A nanobody against a DUF3572 domain-containing protein

The starting design is a nanobody modelled against a largely helical site on its target, a DUF3572 domain-containing protein from Rhodospirillales.

Target sequence: MKAEQAETIGLMALAYLAGREDLLQRFLGETGMSAGDLRAAAGDPAALGGILDFLLGDDSRVLDFAAGAGLRPEDPLRARHSLPGHHPGDRGAL

Starting nanobody: EVQLVESGGGLVQAGGSLRLSCVASGIIISLHLIAWYRQPPGNERDWVATIIRDVILYADSVKGRFTVSRDNAKNTLYLQMNSLEPEDTATYYCWDFFSEIWGQGTLVTVSS

The predicted pose of the binder on its target:
Amino acid sequence: MKAEQAETIGLMALAYLAGREDLLQRFLGETGMSAGDLRAAAGDPAALGGILDFLLGDDSRVLDFAAGAGLRPEDPLRARHSLPGHHPGDRGAL
Amino acid sequence: EVQLVESGGGLVQAGGSLRLSCVASGIIISLHLIAWYRQPPGNERDWVATIIRDVILYADSVKGRFTVSRDNAKNTLYLQMNSLEPEDTATYYCWDFFSEIWGQGTLVTVSS
């Protein structure tokens, strides 16, 4: 997946969270971020990757996101792999 | 001071169309995450659509009937509403996620 396409999917994930207050509060609580930090995330591919990680942590959540965004079920994971940050091979510890 | 001002609401028959406007001041609307919400009479606000940069998401209930667009030169967000149904009757608000500011709302009434 090209980086531009993956960033677009990351922005879709941010938009999805903004429309889901319960999920948004859970994401902010788990990451320690504020809503203001999410403004910066719109311009940061690594932060967009982190939002996708949150969605990918629950199968029903990521499938609901994909359906609502008009994406294939595999697209969120493919986008995550094309964004910087936490990849399976990026850190020795996790 | 951040302000959002909605307009374009009114009375329309079922099957009709309206275009709502949300004029922003105090922010550059293209750099913010902006959402349309609606509040049916006597009910809670429901999410309608969200735009950030080139990304737009819609609620399932409005997909294919409503379209969001933006005019950056006018700092204005639009909601084009087609094939309106009586269930679309509500006060429509725009909301800026980053400043947490709501507009005053514009009433849309769809008669059967």
């Amino acid at each position: 997946m090209k980086a531009e396409q993956a960033e677009t999917i990351g922005l879709m994930a941010l938009a999805y969270l903004a429309g889901r207050e319960d999920l948004l509060q859970r994401f902010l609580g788990e990451t320690g971020m504020s809503a203001g930090d999410l403004r910066a995330a719109a311009g940061d591919p690594a932060a967009l990757g982190g939002i996708l990680d949150f969605l990918l942590g629950d199968d029903s959540r990521v499938l609901d996101f994909a359906a609502g965004a008009g994406l294939r079920p595999e697209d969120p994971l493919r986008a995550r792999h094309s964004l910087p940050g936490h990849h399976p091979g990026d850190r020795g510890a996790l | 001071e951040v302000q959002l001002v909605e307009s374009g609401g009114g009375l329309v028959q079922a099957g009709g169309s309206l275009r709502l406007s949300c004029v922003a001041s105090g922010i550059i609307i293209s750099l913010h995450l902006i959402a349309w919400y609606r509040q049916p009479p006597g009910n809670e606000r429901d999410w309608v659509a969200t735009i950030i940069r080139d990304v737009i998401l819609y609620a399932d209930s409005v997909k294919g009937r409503f379209t969001v667009s933006r005019d950056n030169a006018k700092n204005t967000l639009y909601l084009q509403m087609n094939s309106l149904e009586p269930e679309d009757t509500a006060t429509y608000y725009c909301w800026d996620f980053f400043s947490e500011i709501w507009g005053q709302g514009t009433l849309v009434t769809v008669s059967s």

Numbering runs sequentially along each chain, without an antibody scheme. The nanobody's CDR2 lies along the target helix bearing Leu11, Met12 and Ala15, while CDR1 meets target Leu14 and Ala18. CDR3 reaches target Leu24, Leu38 and Arg39. From the framework, Trp47 rests on target Gly19 and Lys63 hydrogen-bonds to the backbone of target Gly68.

All structures and outcomes here come from computational prediction, not from an assay. Each candidate is made by mutating the incumbent, the best nanobody so far, and is compared with it.

Candidate 1. Leu33Ile alters a CDR1 residue lying against target Leu14 and Ala18, and Ser99His a CDR3 residue with no consistent contact. Together they are predicted to disfavor binding strongly. No reliable complex emerges, so neither mutation can be singled out, and the starting design stays.

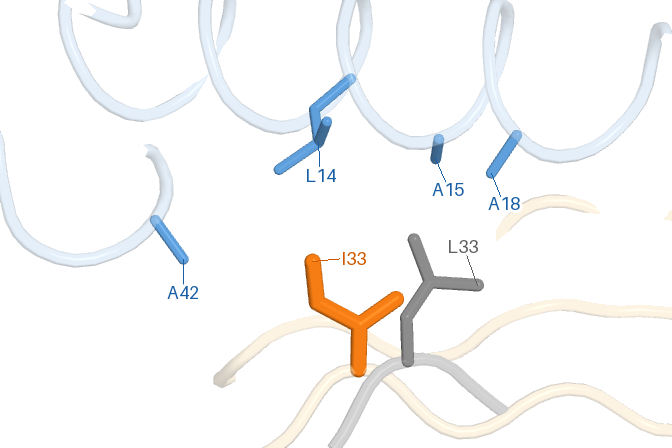
Leu33Ile beside target Leu14, Ala15, Ala18 and Ala42, with the old side chain gray, the new one orange and target residues blue. These views use one predicted model apiece and draw its polar contacts as dashes; the text goes by what most predictions agree on, which may be fewer bonds.

Candidate 2. Leu57Ile changes a CDR2 residue touching target Ala15, Tyr16 and Ala69, while Phe98Trp enlarges a CDR3 ring resting on target Arg39. Predicted binding after these mutations is improved, and this becomes the incumbent. Ile57 trades Tyr16 for Met12, and Trp98 adds target Leu38. Binder Lys63 gains a hydrogen bond to the backbone of target Ala67, although Leu33 loses its packing. The broader indole may cover more nonpolar surface, but this pair alone cannot assign credit.

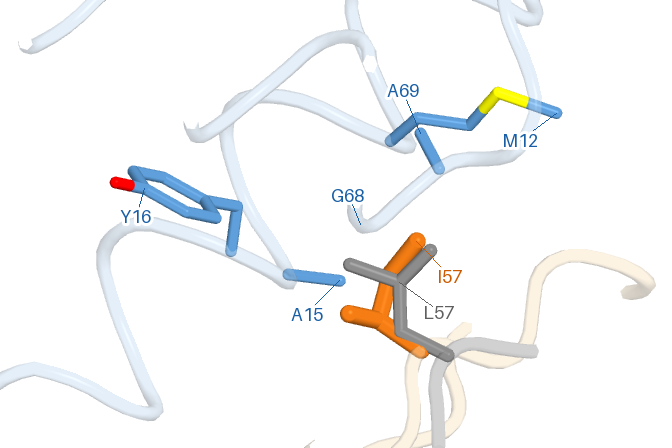
Leu57Ile among target Met12, Ala15, Tyr16, Gly68 and Ala69.

Candidate 3. Thr50Ser and Arg53Leu replace CDR2 residues that contact target Ala15 and Leu11, respectively. Modelled affinity is greatly diminished versus the incumbent, which stands. The nanobody cannot be placed with confidence. Serine lacks threonine's methyl group and leucine lacks arginine's reach and charge; either loss could matter.

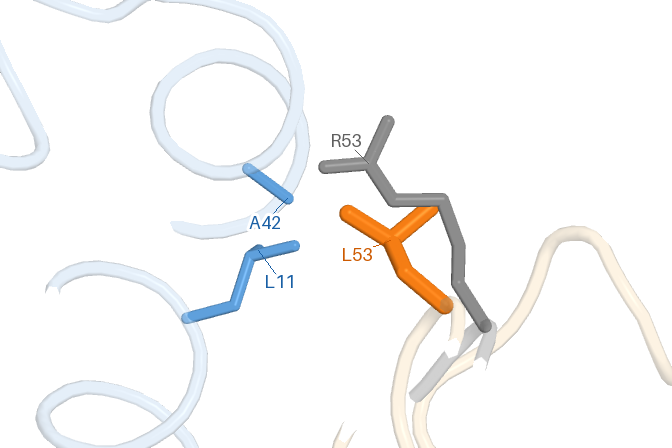
Arg53Leu overlaid on the incumbent's pose, near target Leu11 and Ala42.

Candidate 4. Thr50Met lengthens the residue over target Ala15, and Ile57Phe puts a ring in place of a side chain touching target Met12, Ala15 and Ala69. The pair is predicted to weigh heavily against binding and is dropped. With no dependable structure, crowding is only an inference: both larger residues would have to fit against the same helix face.

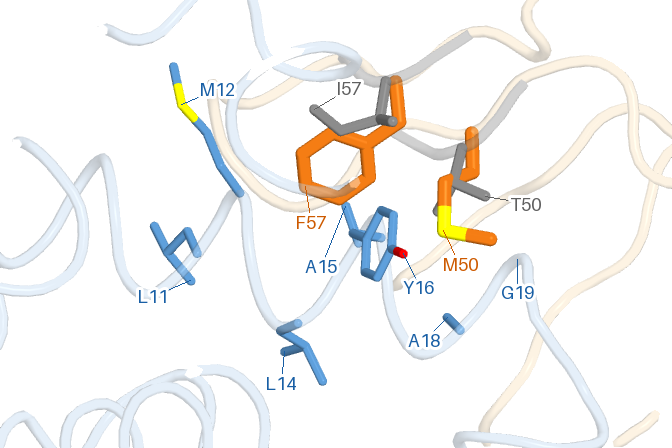
Ile57Phe and Thr50Met overlaid on the incumbent's pose, along target Met12, Ala15, Tyr16 and Ala18.

Candidate 5. Arg53Met alone changes the CDR2 residue lying on target Leu11. Computed binding is sharply reduced, and the arginine stays. The model finds no convincing arrangement. Methionine preserves a long, flexible chain, so the missing charged tip may be the cause; in the starting design, this arginine hydrogen-bonds to the backbone of target Ala42.

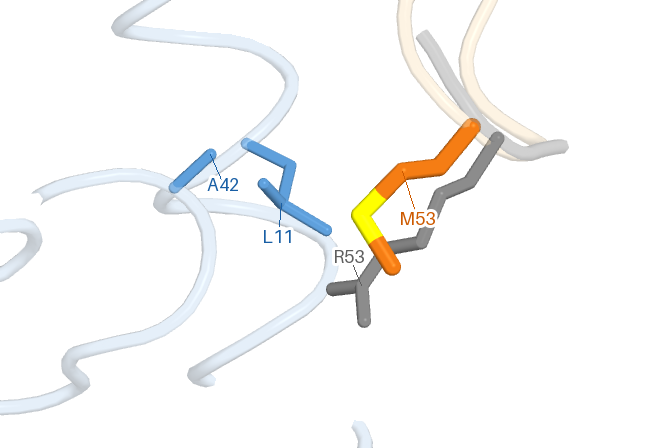
Arg53Met near target Leu11 and Ala42.

Candidate 6. Ile57Leu restores the original residue where isoleucine touches target Met12, Ala15 and Ala69. Predicted affinity is about retained, and the incumbent keeps its place. Leu57 exchanges Met12 for Tyr16. Binder Leu33 regains its packing and Tyr37 hydrogen-bonds to the backbone of target Ala18, while the bond from Lys63 to target Ala67 disappears. Either isomer seems to suit this nonpolar patch, which points to Trp98 as the source of candidate 2's gain.

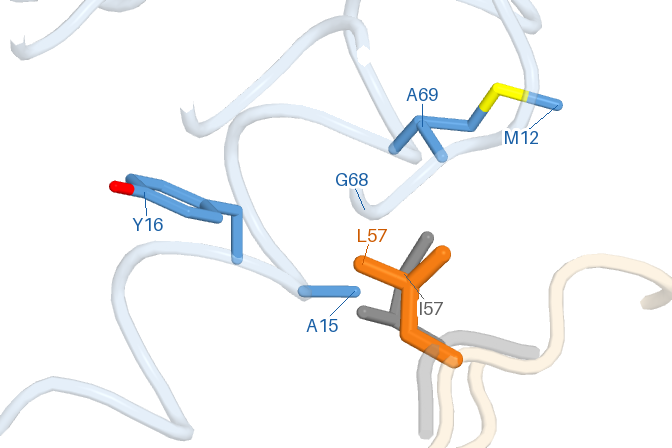
Ile57Leu among target Met12, Ala15, Tyr16, Gly68 and Ala69.

Candidate 7. Thr50Leu alone replaces the CDR2 threonine seated on target Ala15. It is predicted to disfavor binding strongly and is not kept. Leucine merely grazes target Ala15, Ala18 and Gly19, while binder Ile57 and Lys63 lose their contacts with target Ala69 and Ala67, respectively. These small target residues probably allow a close approach that a bulkier side chain obstructs.

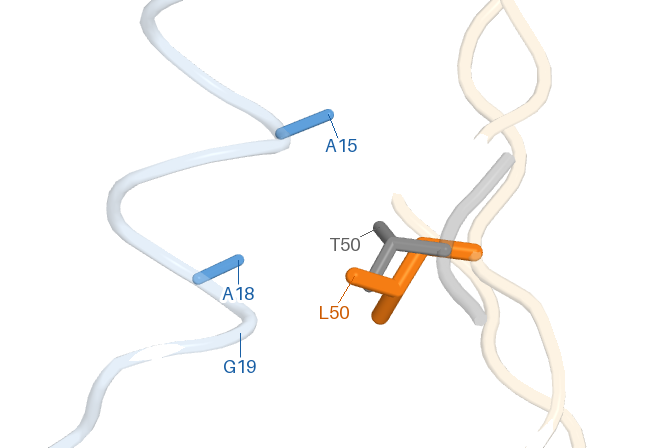
Thr50Leu facing target Ala15, Ala18 and Gly19.

Candidate 8. Arg53Met, at the contact with target Leu11, is combined with Ile57Gly, which removes the side chain touching target Met12, Ala15 and Ala69. Expected binding is much reduced, leaving the incumbent in place. No trustworthy complex forms in the model. Arg53Met does this by itself, so little is learned about the glycine.

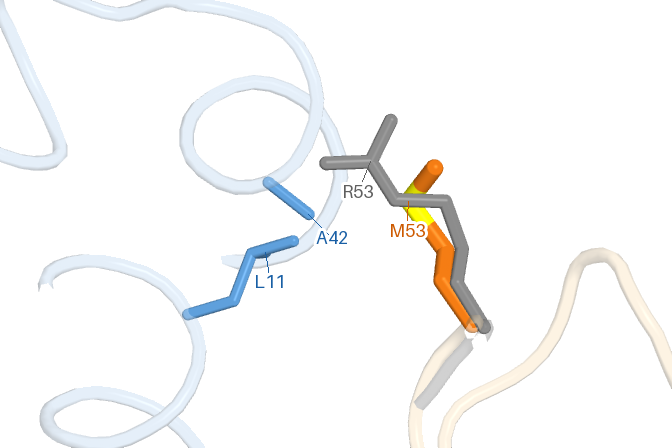
Arg53Met overlaid on the incumbent's pose, beside target Leu11 and Ala42.

Candidate 9. Leu33Ile is tried alone, at a CDR1 position that only brushes target Ala18 in the incumbent. Modelled affinity falls far below the incumbent's, and leucine is retained. The binding geometry becomes uncertain, which so light a contact does not explain. Isoleucine branches nearer the backbone and may disturb the loop or its neighbors.

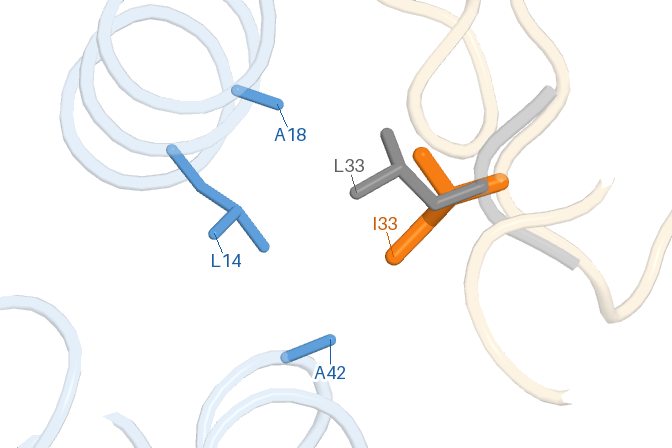
Leu33Ile overlaid on the incumbent's pose, near target Leu14, Ala18 and Ala42.

Candidate 10. Phe97Leu and Trp98Phe shrink adjacent CDR3 residues, the first touching target Leu24 and the second target Leu38 and Arg39. The pair is predicted to favor binding and is carried forward. Leu97 reaches both Leu24 and Leu38, and Phe98 keeps the tryptophan's partners. Binder Leu33 settles back onto target Leu14 and Ala18, and Tyr37 bonds to the Ala18 backbone. Meanwhile, binder Ile57 loses target Met12 and Ala69, and Lys63 loses target Ala67. A slimmer CDR3 may nestle better against the target's leucines, though neither mutation is isolated.

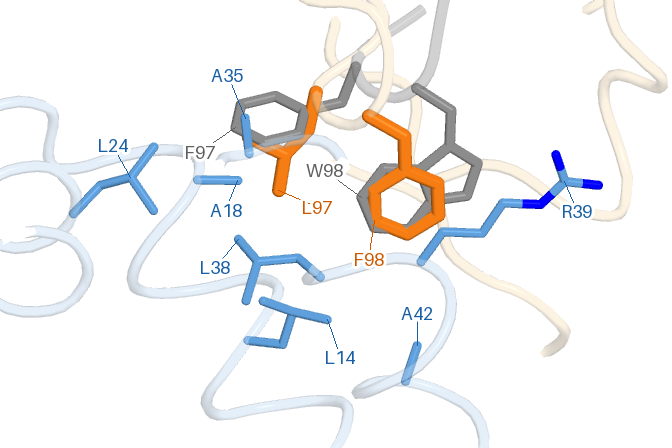
Trp98Phe and Phe97Leu beside target Leu24, Ala35, Leu38 and Arg39.

Candidate 11. His32Asn changes a CDR1 residue in marginal contact with target Arg39. Computed binding is improved, and Asn32 joins the incumbent. The asparagine forms a hydrogen bond with Arg39. Its amide oxygen is a natural acceptor for arginine's guanidinium group, and the shorter side chain probably presents it at a suitable distance.

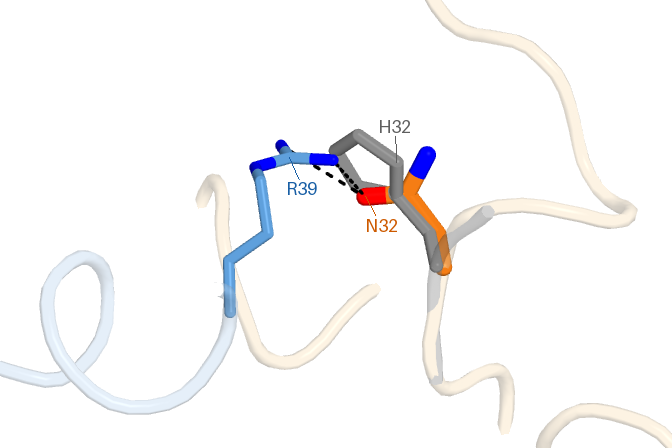
His32Asn next to target Arg39.

Candidate 12. Asp54Gly alters a CDR2 residue with no lasting target contact, and Leu97Phe restores the ring at a position now touching target Leu38. Predicted affinity is greatly diminished, so the incumbent stands. No reliable placement is found. The ring may fit poorly here, but earlier designs accommodate it, and glycine's effect cannot be separated.

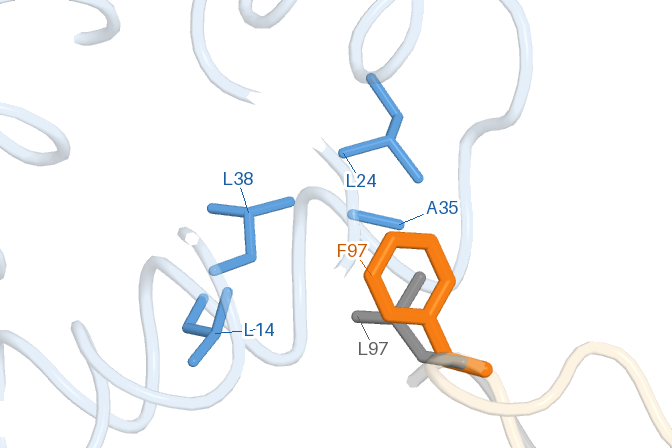
Leu97Phe among target Leu14, Leu24, Ala35 and Leu38.

Candidate 13. Trp95Val and Phe98Asp remove aromatic CDR3 residues that lie on target Ala18 and on target Leu38 and Arg39, respectively. They are predicted to disfavor binding strongly and are discarded. Val95 makes no stable contact. Asp98 still touches Arg39 and hydrogen-bonds to the target backbone at Gly36, Leu38 and Arg39. Packing shifts elsewhere, with binder Leu33 gaining target Leu38 as Leu97 loses it. The new polar bonds apparently cannot repay the lost aromatic surface and the cost of stripping water from a carboxylate.

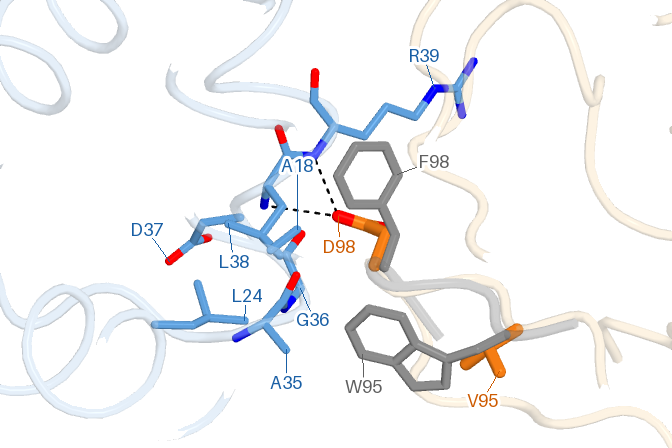
Phe98Asp and Trp95Val near target Ala18, Gly36, Leu38 and Arg39.

Candidate 14. Leu33Phe enlarges the residue on target Leu14 and Ala18, while Arg53Lys replaces one that touches target Leu11 and bonds to the backbone of target Ala42. Expected binding drops steeply, and neither mutation is kept. The complex is too uncertain to interpret. The ring may crowd the helix, or lysine, despite its charge, may miss arginine's hydrogen-bonding geometry.

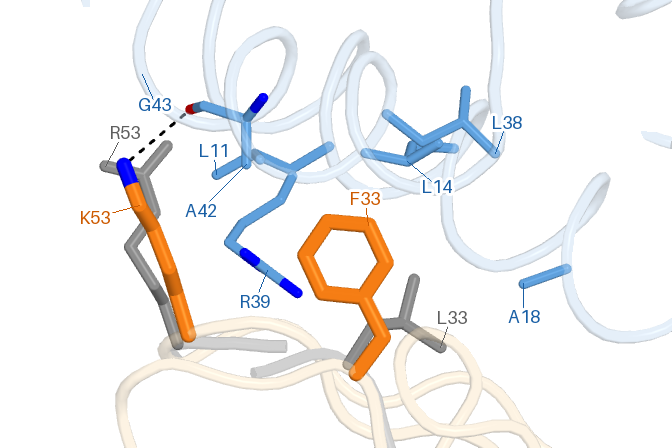
Leu33Phe and Arg53Lys near target Leu11, Leu14, Ala18 and Ala42.

Candidate 15. Asp54Gly, at the CDR2 position without a regular target partner, is paired with Ile57Leu, where isoleucine touches target Ala15 and Tyr16. Modelled affinity is improved over the incumbent, and both are adopted. Leu57 adds target Ala69, while Gly54 remains out of contact. Since Ile57Leu is neutral in candidate 6, glycine may help by easing the CDR2 turn, although the backgrounds differ. Its acceptance here also suggests that Phe97 is the liability in candidate 12.

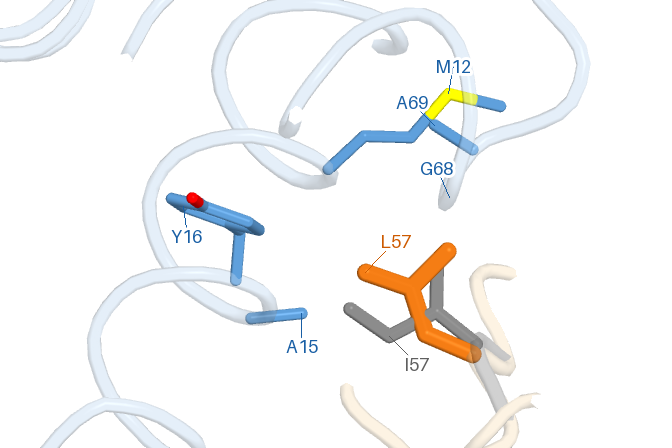
Ile57Leu beside target Met12, Ala15, Tyr16, Gly68 and Ala69.

Candidate 16. Asn32Glu changes the hydrogen-bonding partner of target Arg39, and Val55Ser a CDR2 residue seated on target Leu11 and Met12. The pair is predicted to disfavor binding, and the incumbent remains. Glu32 forms a salt bridge with Arg39, but Ser55 only skims target Thr8, Leu11 and Met12. Lost hydrophobic packing plausibly outweighs any benefit from the charge pair, though neither mutation is tested alone.

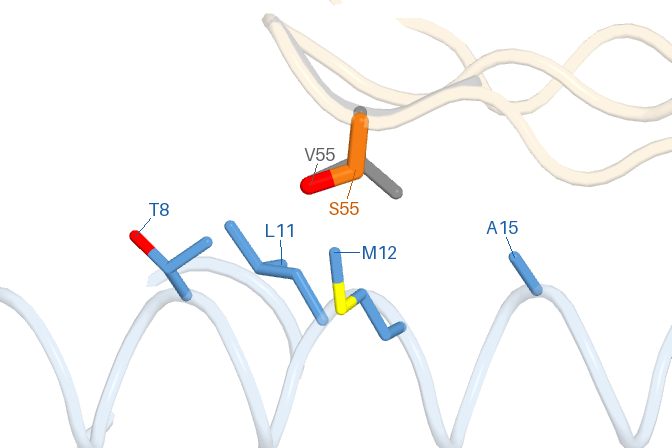
Val55Ser facing target Thr8, Leu11, Met12 and Ala15.

Candidate 17. Leu97Tyr and Glu100Asp change CDR3 residues touching target Leu38 and Ala35, respectively. Computed binding is greatly reduced, and both are rejected. No credible complex is obtained. Tyrosine may be too bulky and polar for this leucine-lined site, or the shorter aspartate may fall short of Ala35.

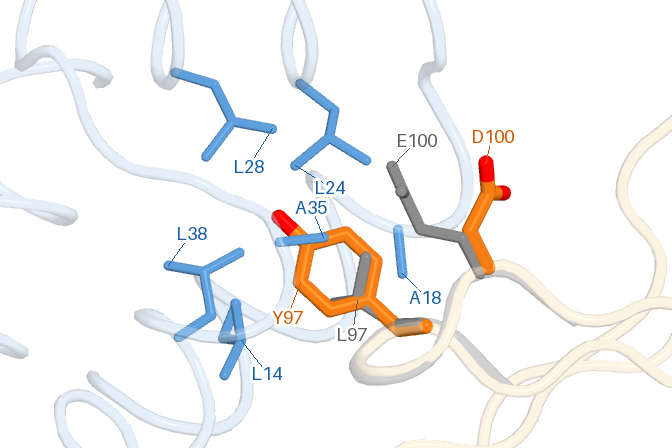
Leu97Tyr and Glu100Asp overlaid on the incumbent's pose, near target Leu24, Leu28, Ala35 and Leu38.

The best design overall is candidate 15, which differs from the start by His32Asn, Asp54Gly and Phe97Leu. Its interface is modelled with confidence, and it is predicted to bind far better than the starting design.

Final nanobody: EVQLVESGGGLVQAGGSLRLSCVASGIIISLNLIAWYRQPPGNERDWVATIIRGVILYADSVKGRFTVSRDNAKNTLYLQMNSLEPEDTATYYCWDLFSEIWGQGTLVTVSS

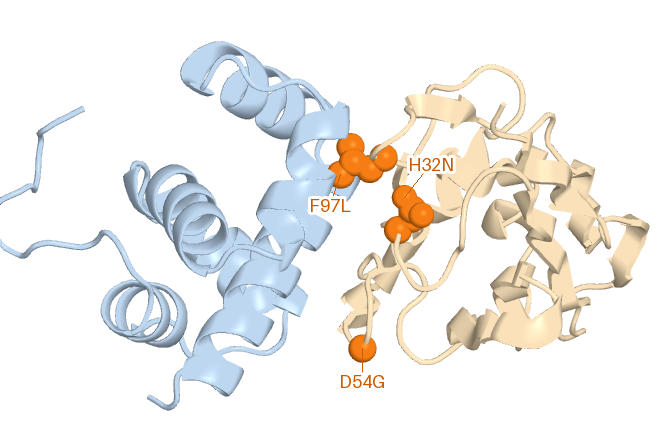
The final complex, with the target pale blue, the nanobody pale orange and side chains that differ from the start as orange spheres.

For this target, the predictions favor close-fitting, mostly nonpolar coverage of the helix from Leu11 to Gly19. On the binder, that means Leu33, a compact Thr50, a hydrophobic Val55 and leucine or isoleucine at 57, supported by Trp47, Ile52 and Trp95. Around target Leu38 and Arg39, they favor binder Leu97 beside an aromatic residue at 98, with Glu100 against target Ala35. Polar groups complete the fit: binder Asn32 meets target Arg39, while Tyr37, Arg53 and Lys63 bond to the target backbone at Ala18, Ala42 and Gly68, respectively. Glycine suits binder position 54, at least alongside Leu57.

The clearest changes to avoid in the binder are isoleucine at 33, extra bulk at 50 and loss of the arginine at 53. Evidence from paired mutations also argues, less firmly, against returning a ring to 97 or giving up hydrophobic packing at 55, 95 and 98, even when the design gains a salt bridge or hydrogen bonds in exchange.